# An antibody Fv against the Shiga toxin A subunit

The target is the Shiga toxin A subunit from Rouxiella aceris: MKIMMILFLTGISFNSLAVKNSPCAVVGSADIDLMHAMRYDWGTNDDQDIIKSKTKITLIDNQPVSKLLAEQMAKKAIENLDYDDFEGMKNAFMEYNPRNLIVRYSFVNKEGKENILIGSSIVNDEECSVTFNGYITVKREF

The starting Fv, with each chain numbered sequentially, is: VH: QVQLVESGGGLVKPGGSLRLSCAASGFKVVDHAMTWIRQAPGQGLEWVSYIIVFTNETYYADSVKGRFTISRDNAKNSLFLQMNSLRVEDTAVYYCARGAEASDRQVWGQGTTVTVSS VL: DIQMTQSPSSLSASVGDRVTITCRASQSIGSLLNWYQQKPGKAPKLLIYAASNLASGVPSRFSGSGSGTDFTLTISSLQPEDFATYYCQQFYSYPSYTFGQGTRLEIK

A model of the two together, with the target as the first chain:
């Protein structure tokens, strides 16, 4: 059968594809980092006016962390640490099935104005808040 | 064996300072988020401070912000909590813990007691 | 911070009873909630992680359920060693992974 031939090429049964989710794979920690961006990168306090019950979260993508991305993150991390085991840190970034979550947040303030940001947040099977890779401002009304 | 051992608790007067230590074995503290959690006598658990994995980014509960400093010494494989301007309401057992919030692999120390009293 | 409210604050029960403890979050947290047991003079022990997953070594009489804002810890048949204080904790909004105020379970 054509469907079974596709699954055979991956070497993974349909049930195996459905089982590999952590509680963090749907929810990232990017809201804290994005609210920090509104406060500290933008130099405002307008994040305090956000109505949390109106915040909309959309998971755009969920990709495994490649060895090259882990290396890139480890290089950045070690620059700011009194720590010289680069290979160990690179390996630690690869532990526990790390995922790069691309998450779109719609924040609405008390005046009904909307900010839309997209962030990259790294999670793994242990921790929902490993690192924040940055953000894109899609819409800014406050 | 994965283990956390706190030390440095004791009796101190209001306005004084203490430094808590947390020695880790069986894992590297830089590779995990680390946290301090406290429990006042007869009270519940209160999150105090958090240091994010792979960085020196730190976060504090509002009740301790500006007075307490969490830090990590990677060479000693240890976590610290510097507590300044202590108040009676800071009296608690302080636990050091390794973050693993999405799994059953959390590690907690035994706690160290801080008493702030005239 | 996300507020976590447990009910009841305390209860008395007999060995063999079915016990239910609830935890309510001030906003939706999905399934990102842990349950802990704590005995006097000891560190908290993880019972349930991510709302419904039983931690290793925890007896099957413990179970967790719920999602969103309302969560339940159930002990199907209370044993003498289960008399303790129980806490919920959200891990939706790092770094302030706040705890419920606790539920003290006492022997009747």
């Amino acid at each position: 059968m054509k469907i079974m031939m596709i699954l055979f090429l991956t070497g993974i049964s349909f049930n195996s594809l459905a089982v590999k989710n952590s509680p963090c794979a749907v929810v990232g920690s990017a809201d804290i980092d994005l609210m920090h961006a509104m406060r500290y990168d933008w130099g405002t306090n307008d994040d305090q006016d956000i109505i949390k019950s109106k915040t909309k979260i959309t998971l755009i993508d969920n990709q495994p962390v490649s060895k090259l991305l882990a290396e890139q993150m480890a290089k950045k991390a070690i620059e700011n640490l009194d720590y010289d085991d680069f290979e160990g840190m690179k390996n630690a970034f690869m532990e526990y099935n790390p995922r790069n979550l691309i998450v779109r947040y719609s924040f609405v303030n008390k005046e009904g104005k909307e900010n839309i940001l997209i962030g990259s947040s790294i999670v793994n099977d242990e921790e929902c808040s490993v690192t924040f890779n940055g953000y894109i401002t899609v819409k800014r009304e406050f | 064996q994965v283990q956390l051992v706190e030390s440095g608790g004791g009796l101190v007067k209001p306005g004084g300072s203490l430094r808590l230590s947390c020695a880790a074995s069986g894992f590297k503290v830089v590779d995990h988020a680390m946290t301090w959690i406290r429990q006042a006598p007869g009270q519940g658990l209160e999150w105090v401070s958090y240091i994010i994995v792979f960085t020196n980014e730190t976060y504090y509960a509002d009740s301790v912000k500006g007075r307490f400093t969490i830090s990590r010494d990677n060479a000693k494989n240890s976590l610290f909590l510097q507590m300044n301007s202590l108040r009676v309401e800071d009296t608690a057992v302080y636990y050091c813990a390794r973050g693993a919030e999405a799994s059953d692999r959390q590690v907690w120390g035994q706690g160290t007691t801080v008493t702030v009293s005239s | 911070d996300i507020q976590m409210t447990q009910s009841p604050s305390s209860l008395s029960a007999s060995v063999g009873d079915r016990v239910t403890i609830t935890c309510r979050a001030s906003q939706s947290i999905g399934s990102l909630l842990n349950w802990y047991q704590q005995k006097p003079g000891k560190a908290p022990k993880l019972l349930i992680y991510a709302a419904s997953n039983l931690a290793s070594g925890v007896p099957s009489r413990f179970s967790g359920s719920g999602s969103g804002t309302d969560f339940t810890l159930t002990i199907s048949s209370l044993q003498p060693e289960d008399f303790a204080t129980y806490y919920c904790q959200q891990f939706y909004s790092y770094p302030s992974y706040t705890f419920g105020q606790g539920t003290r379970l006492e022997i009747k």

Every structure and binding outcome here comes from computation, and none from measurement.

## Contacts with target Asp33, Val130 and Pro23

The modeled complex suggests that heavy-chain Lys28Arg with light-chain Tyr94Phe leaves binding about as it is in the starting design, which remains the parent. Arg28 keeps the lysine's salt bridge to target Asp85, but trades a hydrogen bond to target Tyr83 for contact with Gly88. In CDR-L3, Phe94 still rests on target Ser29 and Ser129. It loses contact with Ile32 and, lacking a hydroxyl, the hydrogen bond to Asp33.

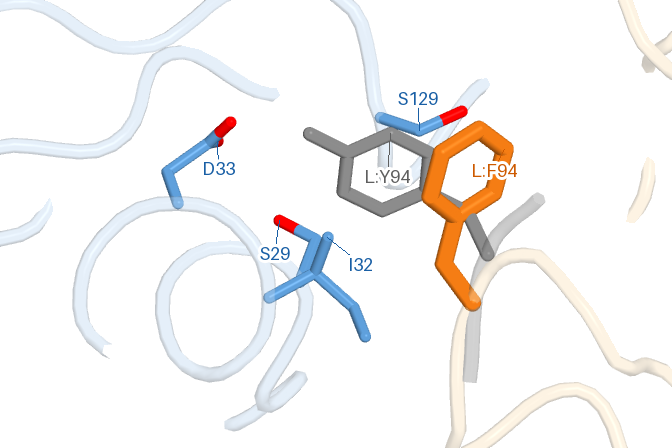
Light-chain Tyr94Phe is shown with the old side chain in gray, the new one in orange, and target Ser29, Ile32, Asp33 and Ser129 in blue. These views use one predicted model apiece and draw its polar contacts as dashes; only those that persist from model to model count as bonds in the text.

Carrying heavy-chain Val53Leu, the binder improves in predicted binding, and this mutant becomes the parent. Both side chains lie against target Val130 from CDR-H2, and the longer leucine may fit that nonpolar surface better. The contacts alone do not explain the gain, since heavy-chain Lys28 and Ala33 lose hydrogen bonds to target Tyr83 and Glu127, respectively.

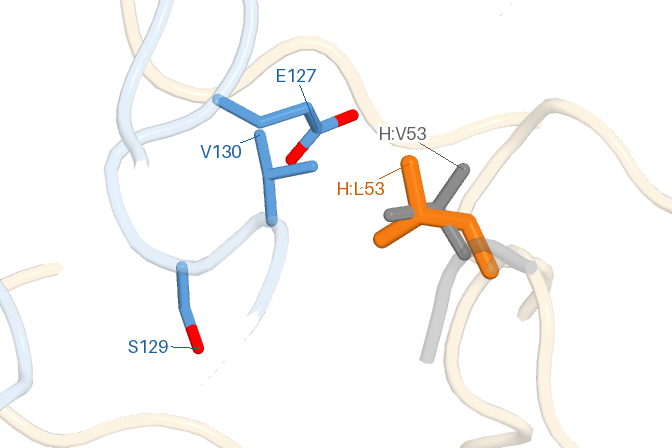
Heavy-chain Val53Leu is shown beside target Glu127, Ser129 and Val130.

Light-chain Leu32Gly loosens the binder's predicted grip, so the parent stays. In CDR-L1, Leu32 covers target Pro23, whereas glycine has no side chain to do so and only grazes Val27. New contacts elsewhere, with target Ile32 and Glu127, apparently do not make up for this and other losses.

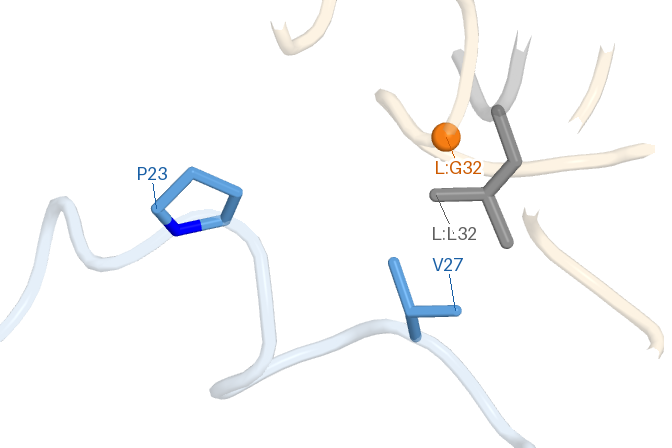
Light-chain Leu32Gly is shown near target Pro23 and Val27.

The light-chain Leu32Phe mutant should bind less avidly than the parent, and is dropped. Phenylalanine still reaches target Pro23, so that contact is not enough by itself. Light-chain Tyr94 loses its hold on target Asp33, and heavy-chain Ala102 its packing against target Glu126, which may reflect a small shift in how the Fv sits.

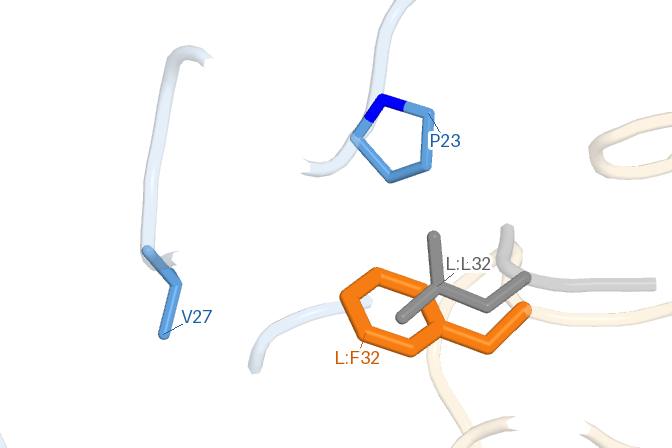
Light-chain Leu32Phe is shown with target Pro23 and Val27.

Applied to the parent, heavy-chain Leu53Phe and Arg105Leu with light-chain Tyr94Gly strongly disfavor predicted binding and are discarded. The mutant cannot be placed on the target with any certainty, so only the old contacts can guide us. Leu53 meets target Val130, Arg105 forms a salt bridge with target Glu126, and Tyr94 spans target Ser29, Ile32, Asp33 and Ser129. Losing a charge pair and a broad aromatic contact is plausibly costly, but no single substitution can be blamed.

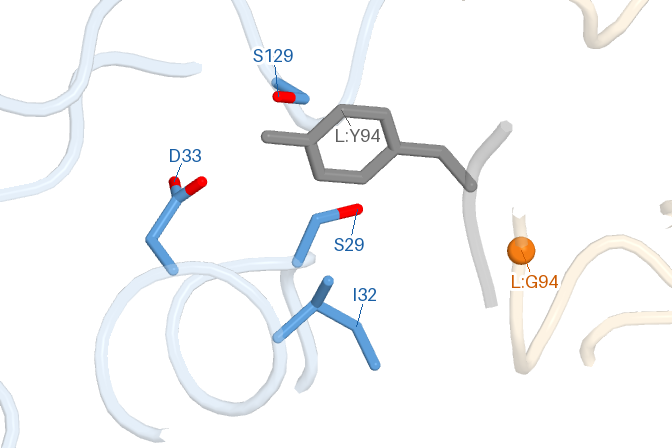
Light-chain Tyr94Gly is laid onto the parent's pose, beside target Ser29, Ile32, Asp33 and Ser129.

## The acidic loop and the edge of the interface

The form with heavy-chain Asp31His and His32Arg is predicted to perform better than the parent, and replaces it. In CDR-H1, Asp31 touches only target Ala92, while His31 adds contact with Gly88 and Tyr83, including a hydrogen bond to the latter. His32 merely brushes target Tyr96, but the long, positive Arg32 forms salt bridges with target Glu126 and Glu127. Either substitution or both may account for the gain, which comes despite the loss of the heavy-chain Lys28 salt bridge.

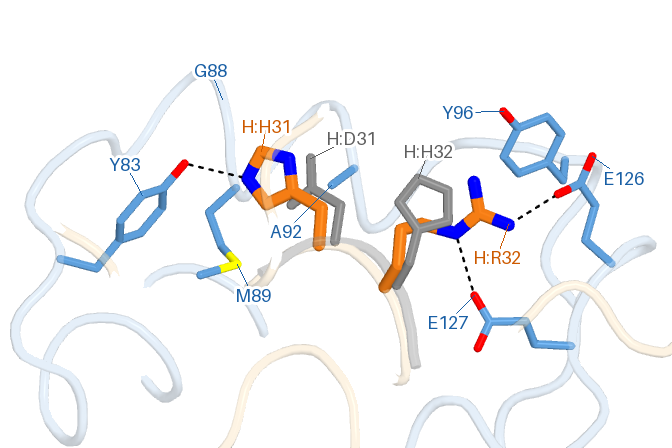
Heavy-chain Asp31His and His32Arg are shown among target Tyr83, Gly88, Ala92, Tyr96, Glu126 and Glu127.

The model suggests that heavy-chain Ser103Glu greatly loosens binding, and the parent is kept. In CDR-H3, Ser103 hydrogen-bonds to target Glu126, and glutamate puts a negative charge beside that same carboxylate. Repulsion probably disturbs the neighboring residues too: heavy-chain Ala102 loses its backbone hydrogen bond to target Glu126, and heavy-chain Glu101 its packing on target Glu127.

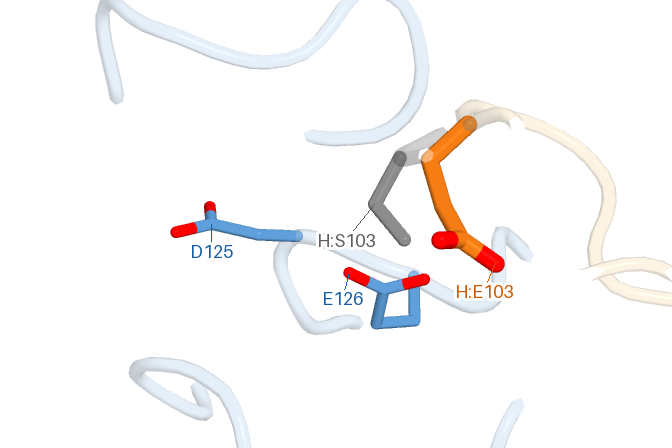
Heavy-chain Ser103Glu is shown next to target Asp125 and Glu126.

With light-chain Gln27Thr, the binder is essentially unchanged in predicted binding, so the parent stands. Gln27 only skims target Lys52, and the shorter threonine makes no lasting contact. This CDR-L1 position seems to contribute little.

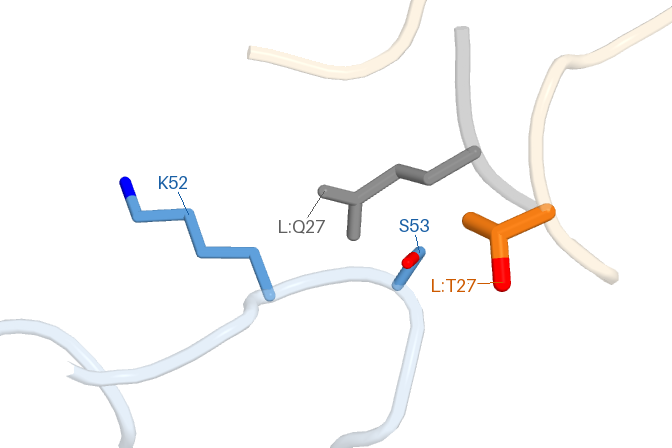
Light-chain Gln27Thr is shown near target Lys52 and Ser53.

## The hydrophobic patch

Heavy-chain Phe54Leu, together with light-chain Tyr94Trp and Tyr97Asn, weakens the modeled grip and is not carried forward. In CDR-H2, Phe54 sits against target Met89, Ala92, Phe93 and Val130. The smaller leucine keeps Met89 and Phe93 and picks up Ala77, but loses the other two. Trp94 retains packing on target Ile32 and Ser129 without the hydrogen bond to Asp33, and Asn97 gives up a faint contact with Ser129. Poorer filling of the patch is one possible cause among these.

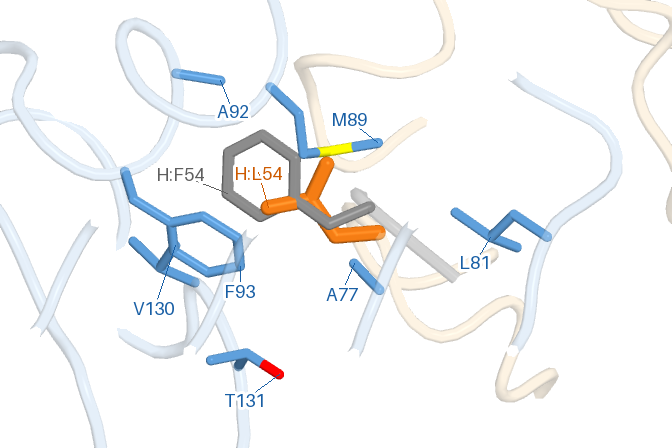
Heavy-chain Phe54Leu is shown with target Ala77, Met89, Ala92, Phe93 and Val130.

The mutant with heavy-chain Phe54Tyr and light-chain Tyr92Met should bind far less avidly than the parent, which is retained. Tyr54 leaves the hydrophobic patch and lies against target Thr131, perhaps because its hydroxyl is hard to bury among nonpolar side chains. Met92 contacts target Val27 where the tyrosine meets Asp31, and light-chain Tyr94 loses its hydrogen bond to target Asp33. The vacated patch is the likelier cause, though Phe54Tyr is not tested alone.

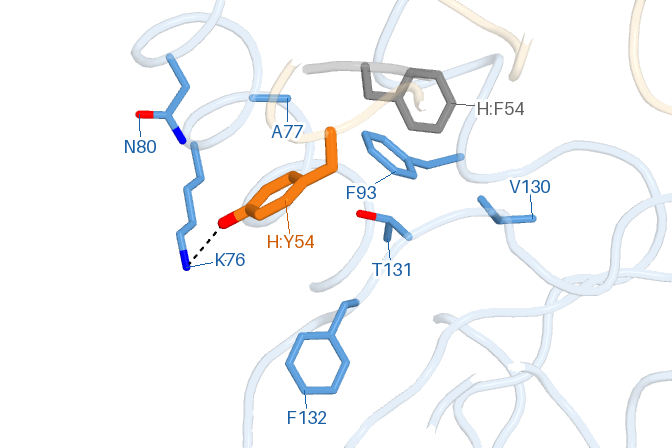
Heavy-chain Phe54Tyr is shown with target Ala77, Phe93, Val130 and Thr131.

## Around target Glu127 to Thr131

Introduced into the parent, heavy-chain Ile52Arg favors predicted binding and is carried forward. In CDR-H2, Ile52 makes only glancing contact with target Ser129 and Val130. Arginine has the length and charge to form a salt bridge with target Asp33, and it also hydrogen-bonds to the Ser129 backbone. As this is a lone substitution, those new bonds are a likely explanation.

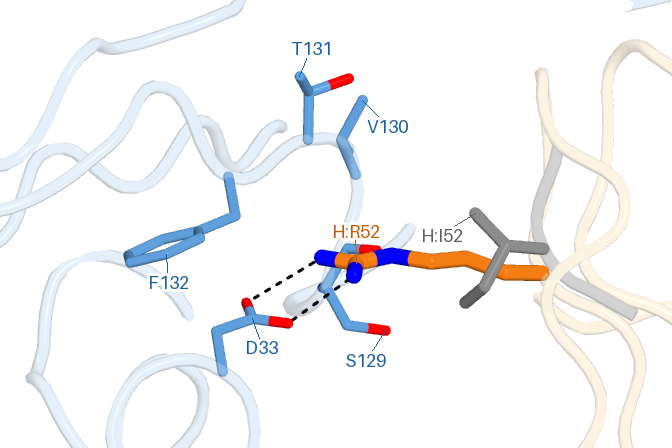
Heavy-chain Ile52Arg is shown with target Asp33, Ser129, Val130 and Thr131.

The form with heavy-chain Thr55Ser and Glu101Pro plus light-chain Tyr92Phe is computed to outperform the parent, and takes its place. Ser55, like the threonine, hardly reaches target Leu81, and Phe92 swaps contact with target Gly28 for slight brushes with Val27 and Ser29. In CDR-H3, Pro101 gives up hydrogen bonds to the backbone of target Glu126 and Cys128, but still rests on Glu127 without bringing a like charge to it. Relieved repulsion and a stiffer loop are plausible benefits, although the three substitutions cannot be separated.

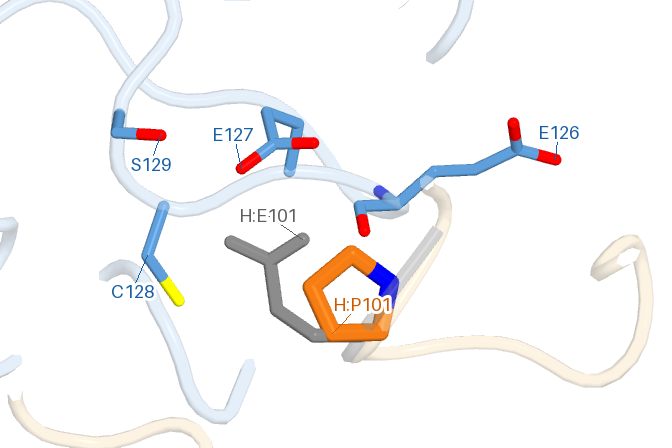
Heavy-chain Glu101Pro is shown beside target Glu126, Glu127, Cys128 and Ser129.

## CDR-H2 and CDR-L1

The modeled complex suggests that heavy-chain Arg52Thr and Tyr59His with light-chain Leu32Tyr loosen binding, so the parent stays. The short Thr52 loses all of the arginine's contacts, with target Asp33, Ser129 and Thr131, and His59 loses the tyrosine's packing on target His36. Tyr32 keeps the contact with target Pro23, adds Val27 and Cys128, and hydrogen-bonds to the backbone of Pro23 and Val27.

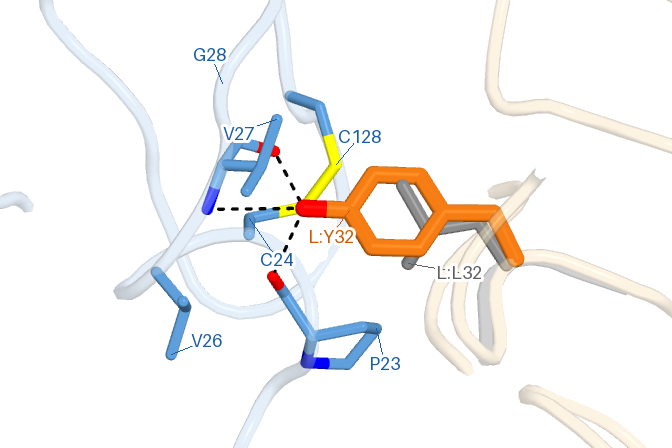
Light-chain Leu32Tyr is shown with target Pro23, Cys24, Val27 and Cys128.

Carrying light-chain Leu32Tyr alone, the binder is about unchanged in predicted binding, and the parent is kept. Tyr32 packs against target Pro23 and Cys128 and hydrogen-bonds to the Pro23 backbone, which may explain why it is tolerated where phenylalanine is not. The loss of the hydrogen bond from heavy-chain Ser103 to target Glu126 may offset any benefit. This result points to the heavy-chain substitutions as the cause of the preceding mutant's decline.

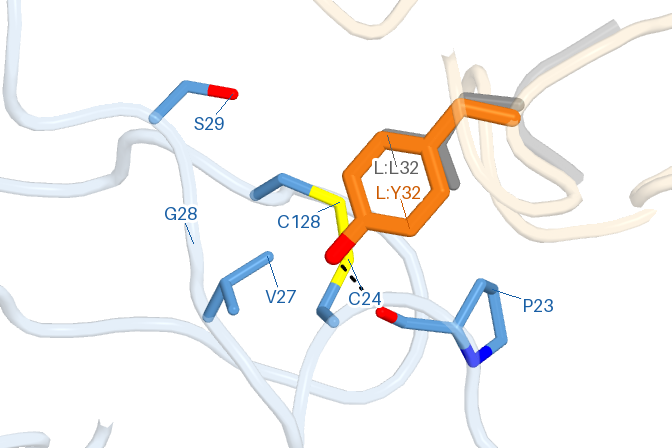
Light-chain Leu32Tyr, as a single substitution, is shown with target Pro23, Val27 and Cys128.

## What the target wants

The best design carries heavy-chain Asp31His, His32Arg, Ile52Arg, Val53Leu, Thr55Ser and Glu101Pro with light-chain Tyr92Phe. It has a confidently modeled interface and is predicted to bind far better than the start.

Its sequence is: VH: QVQLVESGGGLVKPGGSLRLSCAASGFKVVHRAMTWIRQAPGQGLEWVSYIRLFSNETYYADSVKGRFTISRDNAKNSLFLQMNSLRVEDTAVYYCARGAPASDRQVWGQGTTVTVSS VL: DIQMTQSPSSLSASVGDRVTITCRASQSIGSLLNWYQQKPGKAPKLLIYAASNLASGVPSRFSGSGSGTDFTLTISSLQPEDFATYYCQQFFSYPSYTFGQGTRLEIK

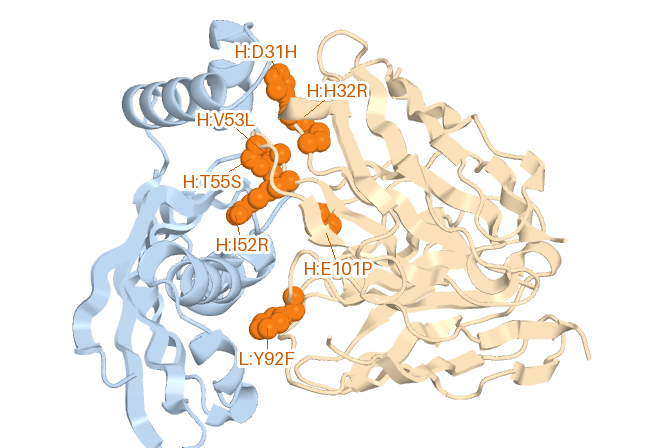
The whole final complex is shown with the target in pale blue, the binder in pale orange, and side chains that differ from the start as orange spheres.

The predictions favor nonpolar side chains on the target's patch of Met89, Ala92, Phe93 and Val130, supplied by heavy-chain Phe54 and Leu53. Nearby, heavy-chain His31 offers a hydrogen bond to target Tyr83.

They also favor positive or neutral partners for the target's acidic residues. Heavy-chain Arg52 pairs with target Asp33, and heavy-chain Arg105 and Ser103 hold target Glu126, with heavy-chain Pro101 against target Glu127. Heavy-chain Arg32 pairs with target Glu95 in the final model, so its charge seems more dependable than its exact partner.

On the light chain, the models favor leucine or tyrosine at position 32, over target Pro23. Tyrosine suits position 94, although its hydrogen bond to target Asp33 may be dispensable.

The predictions argue most directly against glutamate at heavy-chain position 103 and glycine or phenylalanine at light-chain position 32. Less certainly, because the evidence comes from combined substitutions, they argue against replacing heavy-chain Phe54, Arg52 or Arg105.